Side chains at a nanobody's interface with LAMTOR5

A cysteine sits among the strands of Ragulator complex protein LAMTOR5, in a site that mixes nonpolar side chains with arginines and a lysine. The binder considered here is a 118-residue nanobody. All structures and binding outcomes are computational predictions, and none has been measured.

Target sequence: MEGALEHHLEDTMKNPSIAGVLCADSQGLNLGCRGTLSDEHAGVISVLAQQAAKLTSDPTDIPIVCLESDTGNIMIRKQGGITVAVHKMAS

Starting nanobody: EVQLVESGGGLVQPGGSLTLSCAASGSISSIIVYAWYRQAPGKKRELVAGILVSGSAFYMDSVKGRFTISRDNAKNSVYLQMNSLRAEDTAVYYCAALAVYDLPTLYWGQGTLVTVSS

Backbone model:
Amino acid sequence: MEGALEHHLEDTMKNPSIAGVLCADSQGLNLGCRGTLSDEHAGVISVLAQQAAKLTSDPTDIPIVCLESDTGNIMIRKQGGITVAVHKMAS
Amino acid sequence: EVQLVESGGGLVQPGGSLTLSCAASGSISSIIVYAWYRQAPGKKRELVAGILVSGSAFYMDSVKGRFTISRDNAKNSVYLQMNSLRAEDTAVYYCAALAVYDLPTLYWGQGTLVTVSS
Repeated sequence: MEGALEHHLEDTMKNPSIAGVLCADSQGLNLGCRGTLSDEHAGVISVLAQQAAKLTSDPTDIPIVCLESDTGNIMIRKQGGITVAVHKMAS
Repeated sequence: EVQLVESGGGLVQPGGSLTLSCAASGSISSIIVYAWYRQAPGKKRELVAGILVSGSAFYMDSVKGRFTISRDNAKNSVYLQMNSLRAEDTAVYYCAALAVYDLPTLYWGQGTLVTVSS
């Protein structure tokens, strides 16, 4: 069980800058996460994406919310009914 | 760039079963989620089911218990087993992959038509 997760982790972590990933549904419920992003982040991430979408006049032009900090960034995007957050470490 | 090729669509009677397949190629190491979407005539494209590359699957309520998503890591393929099909399942089904190399990007296949009709 943990061995299968480690194999999948190896594939995802081939991008050495990715420290965390979270996927949430349209209601803000956590669909899956790993690394630095956890279940407690799902609601806030979903709300950020939802509010950011209100800033564009074209409903097909979905913005990416980028939260920049000294250690890296978190990119949040709502796409196809899934909200994805990716935490990338500073390079 | 991820390429996705769906197959397995066709005409099926109500109550029948059908298996959709999706083969992924290209920069597949960056994929974190595979998903199936569908679009019925006159409706918006909607999420049906997804599977994280870690193995966890999730389903929308409308198909839970009838559809099963699965993945074959060796073949870089994802499948959607559809059972107990109904007329409202008629749609073009799209395979999608969410990949993260620089930015989160959702890639789409060309779609495969499923028609449920007597």

Numbering is sequential along each chain and follows no antibody scheme. Every edit is to the binder, and each mutant is made from, and compared with, the best design so far.

Binder F58 in CDR2 rests against target L31, while V53 grazes target T12 and Y101 grazes target N15 and K88. Do V53S, F58Y and Y101T bring stronger binding? No, predicted binding about matches the start. The pose shifts, with Y58 meeting target G81, S53 meeting target A4 and T101 brushing target T12 and I18. New CDR1 contacts with target H8 may offset losses such as that between binder V100 and target V86.

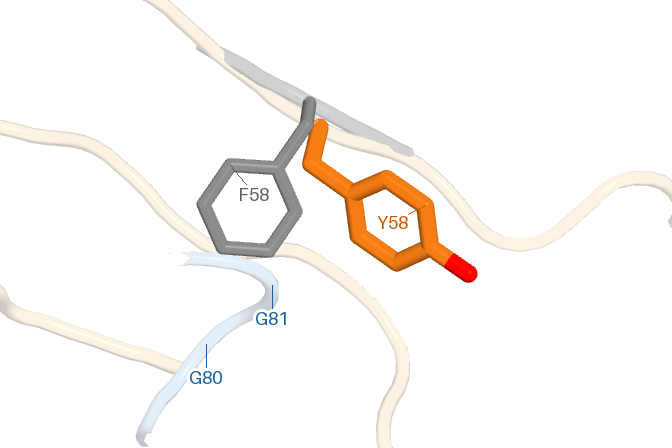
F58Y near target G80 and G81, with the old binder laid onto the new pose, the old side chain gray, the new one orange and target residues blue. Each close-up shows one of several predicted models, with close polar atoms joined by dashes; the text goes by what most predictions agree on, which may be fewer bonds.

Binder I28 and A57 have no steady partners, and V53 only brushes target T12. Do I28T, V53S and A57T damage the interface? No, binding is predicted to hold. None of the new residues makes a steady contact, which probably explains the tolerance. The start remains the reference.

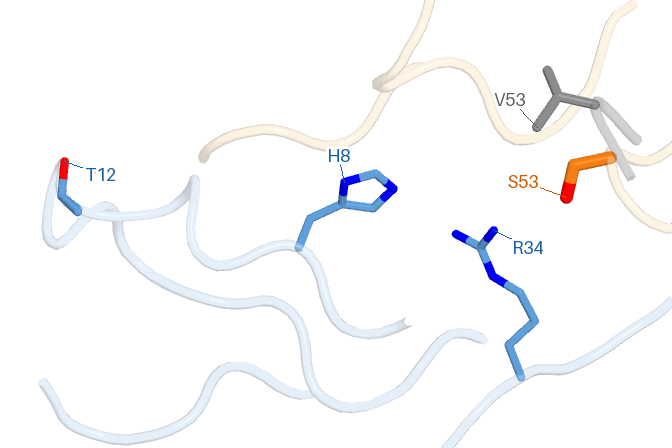
V53S with target H8, T12 and R34.

Binder I32 lies against target V21 and L98 against target V84, while P104 touches target M75 and has a backbone hydrogen bond with target R77. If we make I32W, L98F and P104W, do we lose affinity? Yes, predicted affinity falls sharply. No reliable pose emerges. Three aromatic side chains may be too bulky for places that held smaller ones.

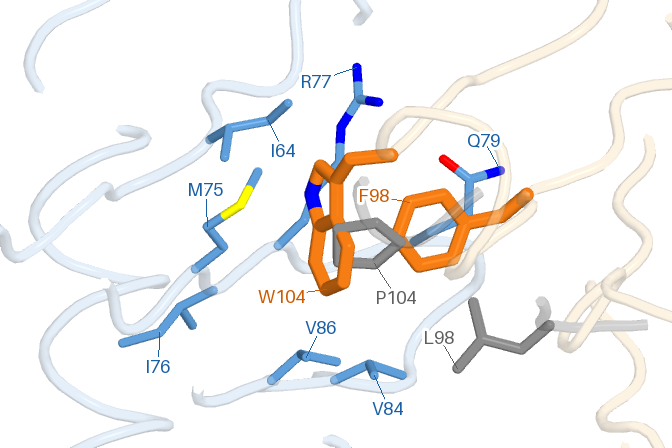
P104W and L98F with target M75, R77 and V84.

Binder L52, F58 and L98 cover target G32, L31 and V84, respectively. How does binding shift, if at all, with L52R, F58L and L98N? It is predicted to shift far downward. The binder cannot be placed with confidence, but putting a charge and an amide at nonpolar contacts plausibly carries a cost for shedding their water.

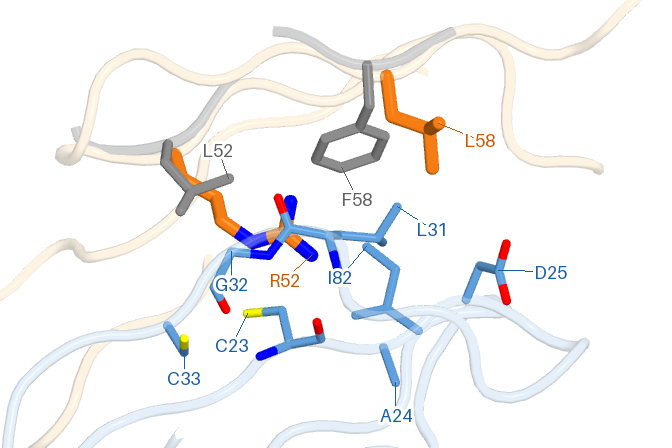
L52R and F58L laid onto the earlier pose, near target L31 and G32.

Binder S54 has no steady contact, V100 touches target V86, and D102 has a backbone hydrogen bond with target K88. Do S54T, V100I and D102N strengthen binding? No, modelled binding weakens. The new contacts are uncertain. Isoleucine may crowd its place, or the lost negative charge may matter near the target's lysine.

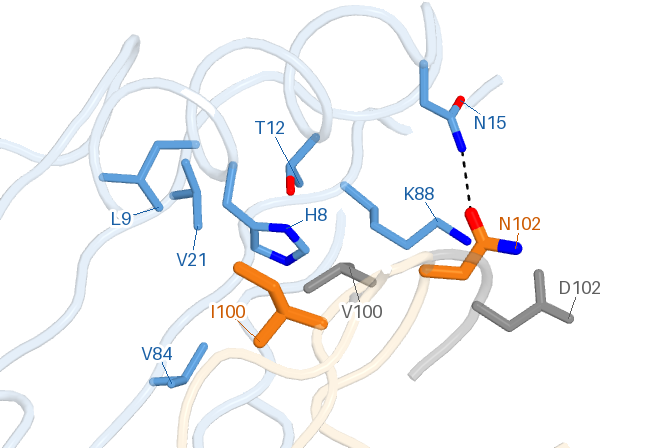
V100I and D102N with target T12, V21 and K88.

In CDR3, binder L103 meets target I64 and P104 meets target M75 and R77, whereas S29 in CDR1 lacks a steady partner. Do S29T, L103V and P104V harm the interface? Yes, binding is expected to suffer greatly. There is no dependable pose to inspect. Valine reaches less far than leucine and lacks proline's backbone-restraining ring, so the loop may lose both reach and shape.

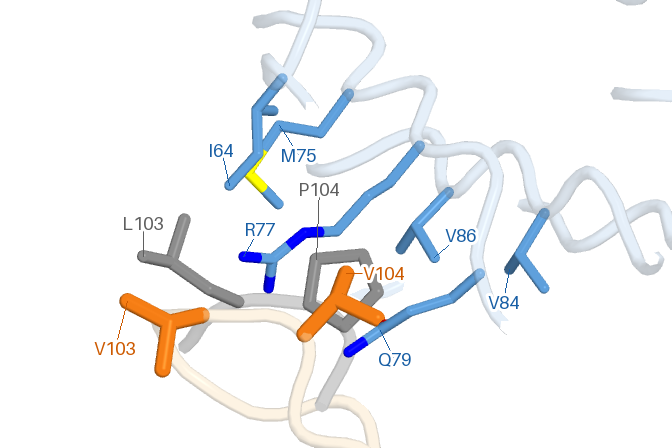
P104V and L103V laid onto the earlier pose, near target I64, M75 and R77.

Binder I32 and V100 sit on target V21 and V86, and V53 skims target T12. Do I32K, V53S and V100I cost affinity? Yes, computed affinity falls, and the pose is unresolved. Lysine beside a nonpolar valine is a plausible cause, though V100I may also contribute.

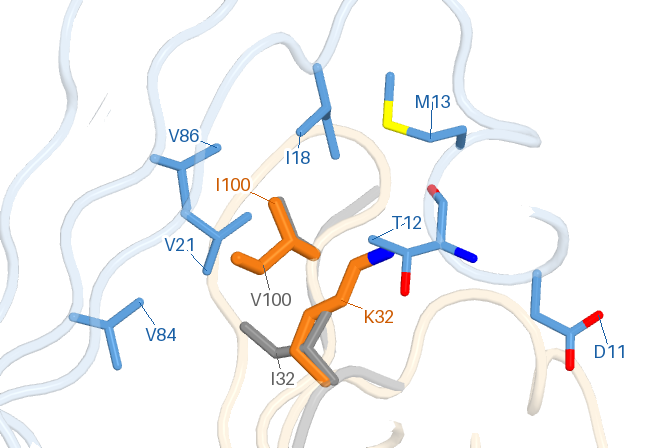
V100I and I32K laid onto the earlier pose, near target I18, V21 and V86.

Binder F58 contacts target L31, L98 contacts target V84, and L106 contacts target Q79. Which way, if any, does binding move with F58W, L98N and L106K? The prediction moves steeply downward, with no trustworthy pose. Both mutants containing L98N so far fare badly, suggesting that target V84 prefers a nonpolar partner, although the larger ring or added charge could share the blame.

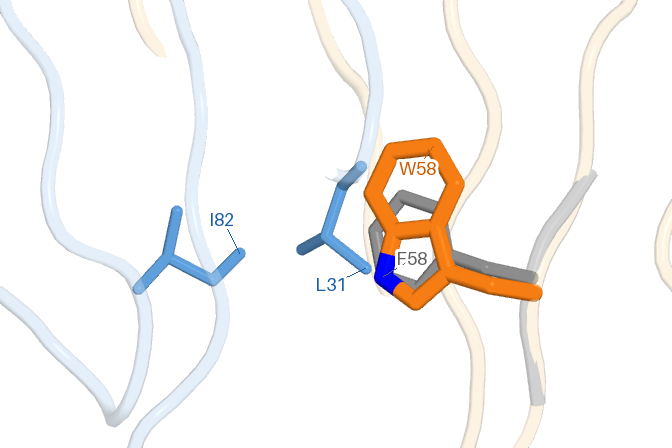
F58W laid onto the earlier pose, near target L31 and I82.

Binder V53 grazes target T12, V100 rests on target V86, and D102 has its backbone bond with target K88. Do V53S, V100I and D102G yield tighter binding? No, predicted binding is much weaker, and the contacts cannot be assigned. Glycine may loosen CDR3 as well as removing a charge. V100I recurs in weaker mutants, but is not tested alone.

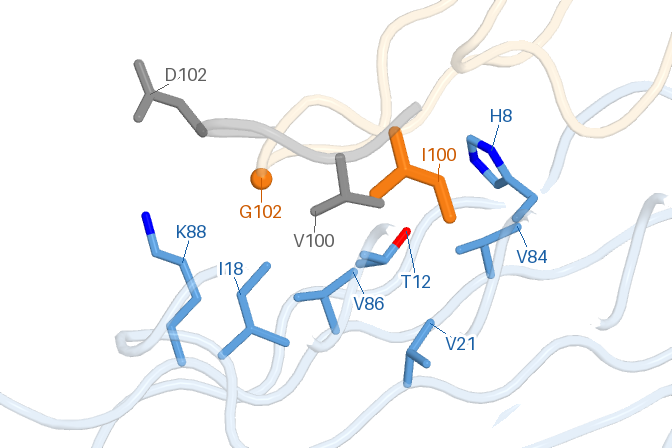
V100I and D102G with target V84, V86 and K88.

Binder S54 has no steady partner, while L98 and L103 touch target V84 and I64. Do S54N, L98I and L103I damage the interface? No, predicted binding benefits greatly. N54 reaches target R34, both isoleucines keep their predecessors' partners, and binder P104 gains contact with target V84. A longer polar side chain and reshaped nonpolar ones may improve the fit, though their effects cannot be separated. All three edits are carried forward.

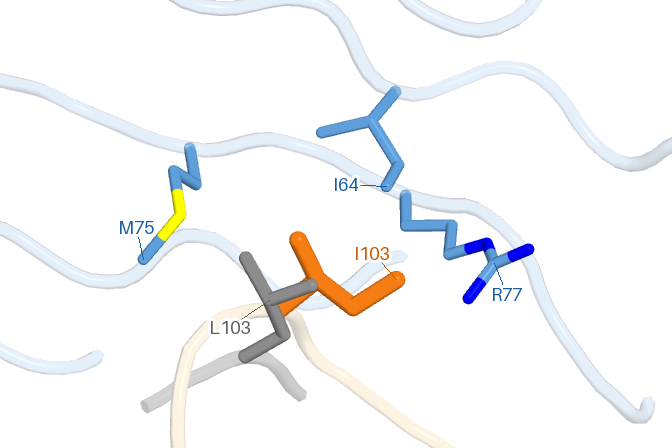
L103I with target I64, M75 and R77.

Binder L52 now touches target G32 and C33, F58 touches target L31 and I82, and P104 touches target M75, R77 and V84. If we make L52I, F58L and P104Y, is affinity lost? Yes, modelled affinity drops greatly. In a different pose, I52 and L58 both move to target I82. Y104 meets target I64 and M75 and keeps the backbone bond. Tyrosine's bulk or the missing phenylalanine ring may displace CDR2 from its strand.

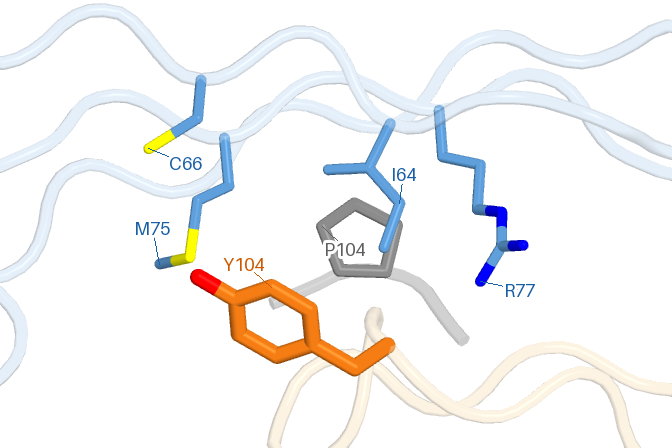
P104Y near target I64, M75 and R77, with the old binder laid onto the new pose.

Binder A99 makes no steady contact, I103 sits on target I64, and P104 spans target M75, R77 and V84. How does binding respond to A99P, I103L and P104A? It is computed to decline steeply. The pose changes, and L103 takes over the former partners of P104, including the backbone bond, while A104 makes only glancing contact. Moving the proline probably reshapes the loop.

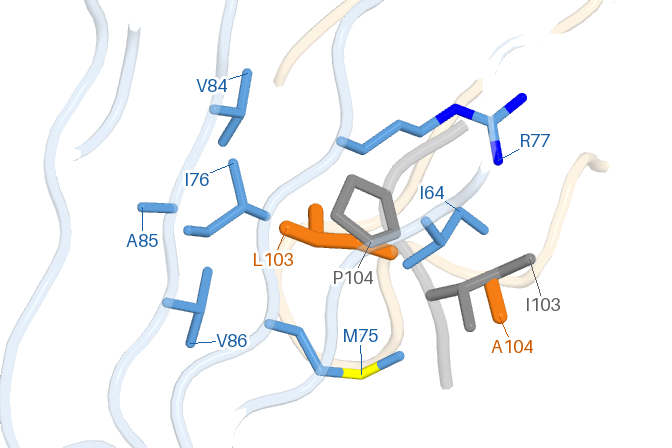
I103L and P104A with target I64, M75, R77 and V84.

Binder S56 lacks a steady partner, F58 lies on target L31 and I82, and I98 lies on target V84. Do S56T, F58R and I98N produce stronger binding? No, predicted binding weakens greatly. In another pose, R58 forms a salt bridge with target D25, N98 has a backbone hydrogen bond with target Q79, and T56 skims target L31 and I82. These polar links apparently fail to repay the lost nonpolar packing.

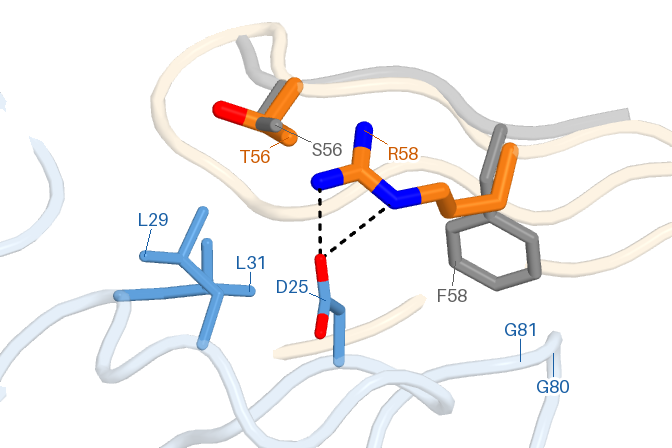
F58R and S56T near target D25 and L31, with the old binder laid onto the new pose.

Binder N54 meets target R34, F58 meets target L31 and I82, and P104 meets target M75, R77 and V84. Do N54S, F58Y and P104A impair the interface? Yes, binding is expected to suffer. The binder sits differently, with S54 brushing target L5 and Y58 against target S26 and G81. A104 retains the backbone bond but loses the packing, suggesting that proline's ring matters.

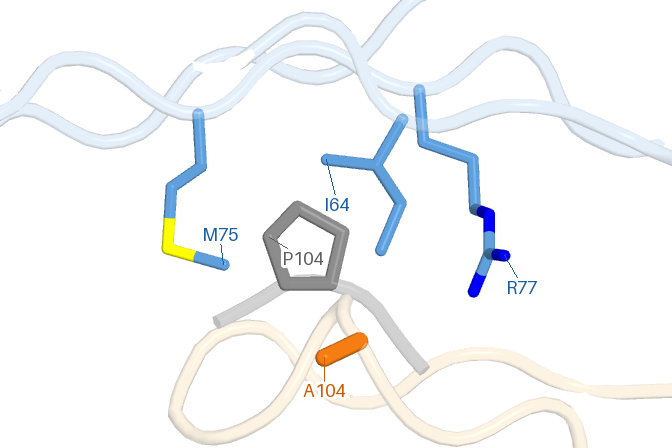
P104A near target I64, M75 and R77, with the old binder laid onto the new pose.

Binder V33 in CDR1 only grazes target C23, L52 touches target G32 and C33, and I98 touches target V84. With V33L, L52I and I98L, do we give up affinity? No, we gain predicted affinity. L33 settles against target C23, as does binder F58. I52 adds target V21, C23 and R34 to its partners, and L98 stays on target V84. Fuller packing around the cysteine likely outweighs the contacts that fade, those of binder L47, N54 and P104 with target I82, R34 and V84, respectively. This becomes the best design so far.

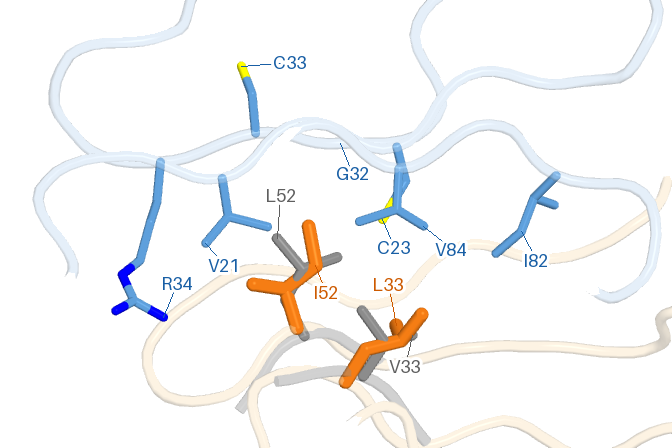
L52I and V33L with target V21, C23, G32, C33 and R34.

Binder L33 touches target C23, I52 covers that cysteine and its neighbours, and N54 just brushes target R34. What happens to binding with L33I, I52K and N54S? It shifts far downward in the prediction, and no convincing pose remains. Lysine, like arginine earlier at position 52, probably puts a charge where close nonpolar packing fits better, though the other edits may contribute.

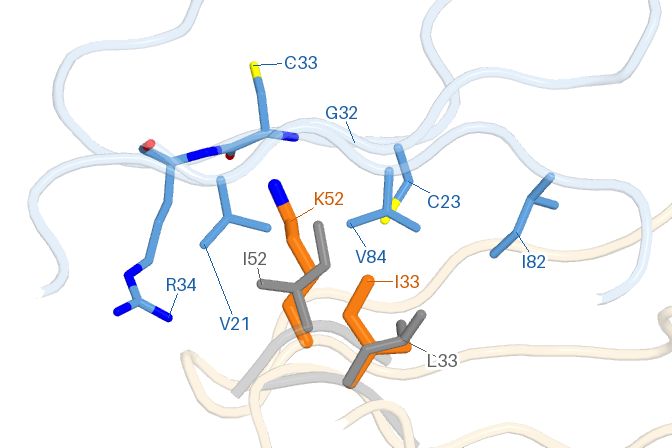
I52K and L33I laid onto the earlier pose, near target V21, C23 and R34.

The best design overall carries V33L, L52I, S54N and L103I, with position 98 back at leucine. It is predicted to bind far better than the start, and its interface is modelled with moderate confidence.

Final nanobody: EVQLVESGGGLVQPGGSLTLSCAASGSISSIILYAWYRQAPGKKRELVAGIIVNGSAFYMDSVKGRFTISRDNAKNSVYLQMNSLRAEDTAVYYCAALAVYDIPTLYWGQGTLVTVSS

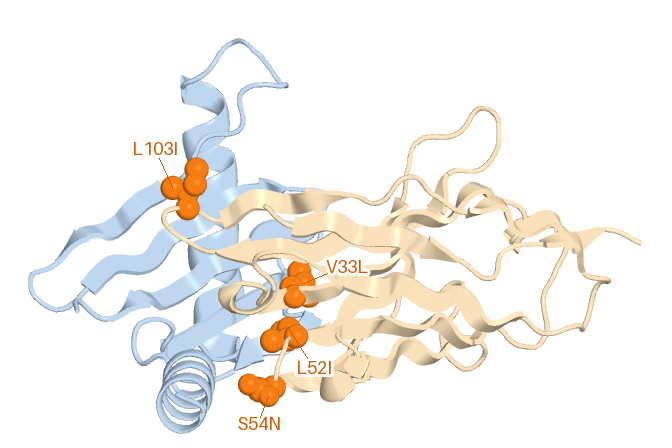
The whole final complex, with the target pale blue, the binder pale orange and side chains that differ from the start as orange spheres.

The predictions favor closely fitted nonpolar side chains over this target's strands. Around target V21, C23 and L31, that means aliphatic binder residues I32, L33 and I52, together with the ring of F58. In CDR3, it means leucine or isoleucine at 98 against target V84, valine at 100 against target V86, isoleucine at 103 against target I64 and proline at 104 against target M75, with L106 beside target Q79. Hydrogen bonds involving backbone atoms link binder Y37, V53, Y101 and P104 to target G80, R34, K88 and R77, respectively, so loop shape probably matters too.

Because the edits come in groups, the cautions for single positions are inferences. The predictions argue against positive charges at binder positions 32, 52 and 58, asparagine at 98, large aromatics at the aliphatic contacts, extra bulk at 100, and replacing D102 or P104.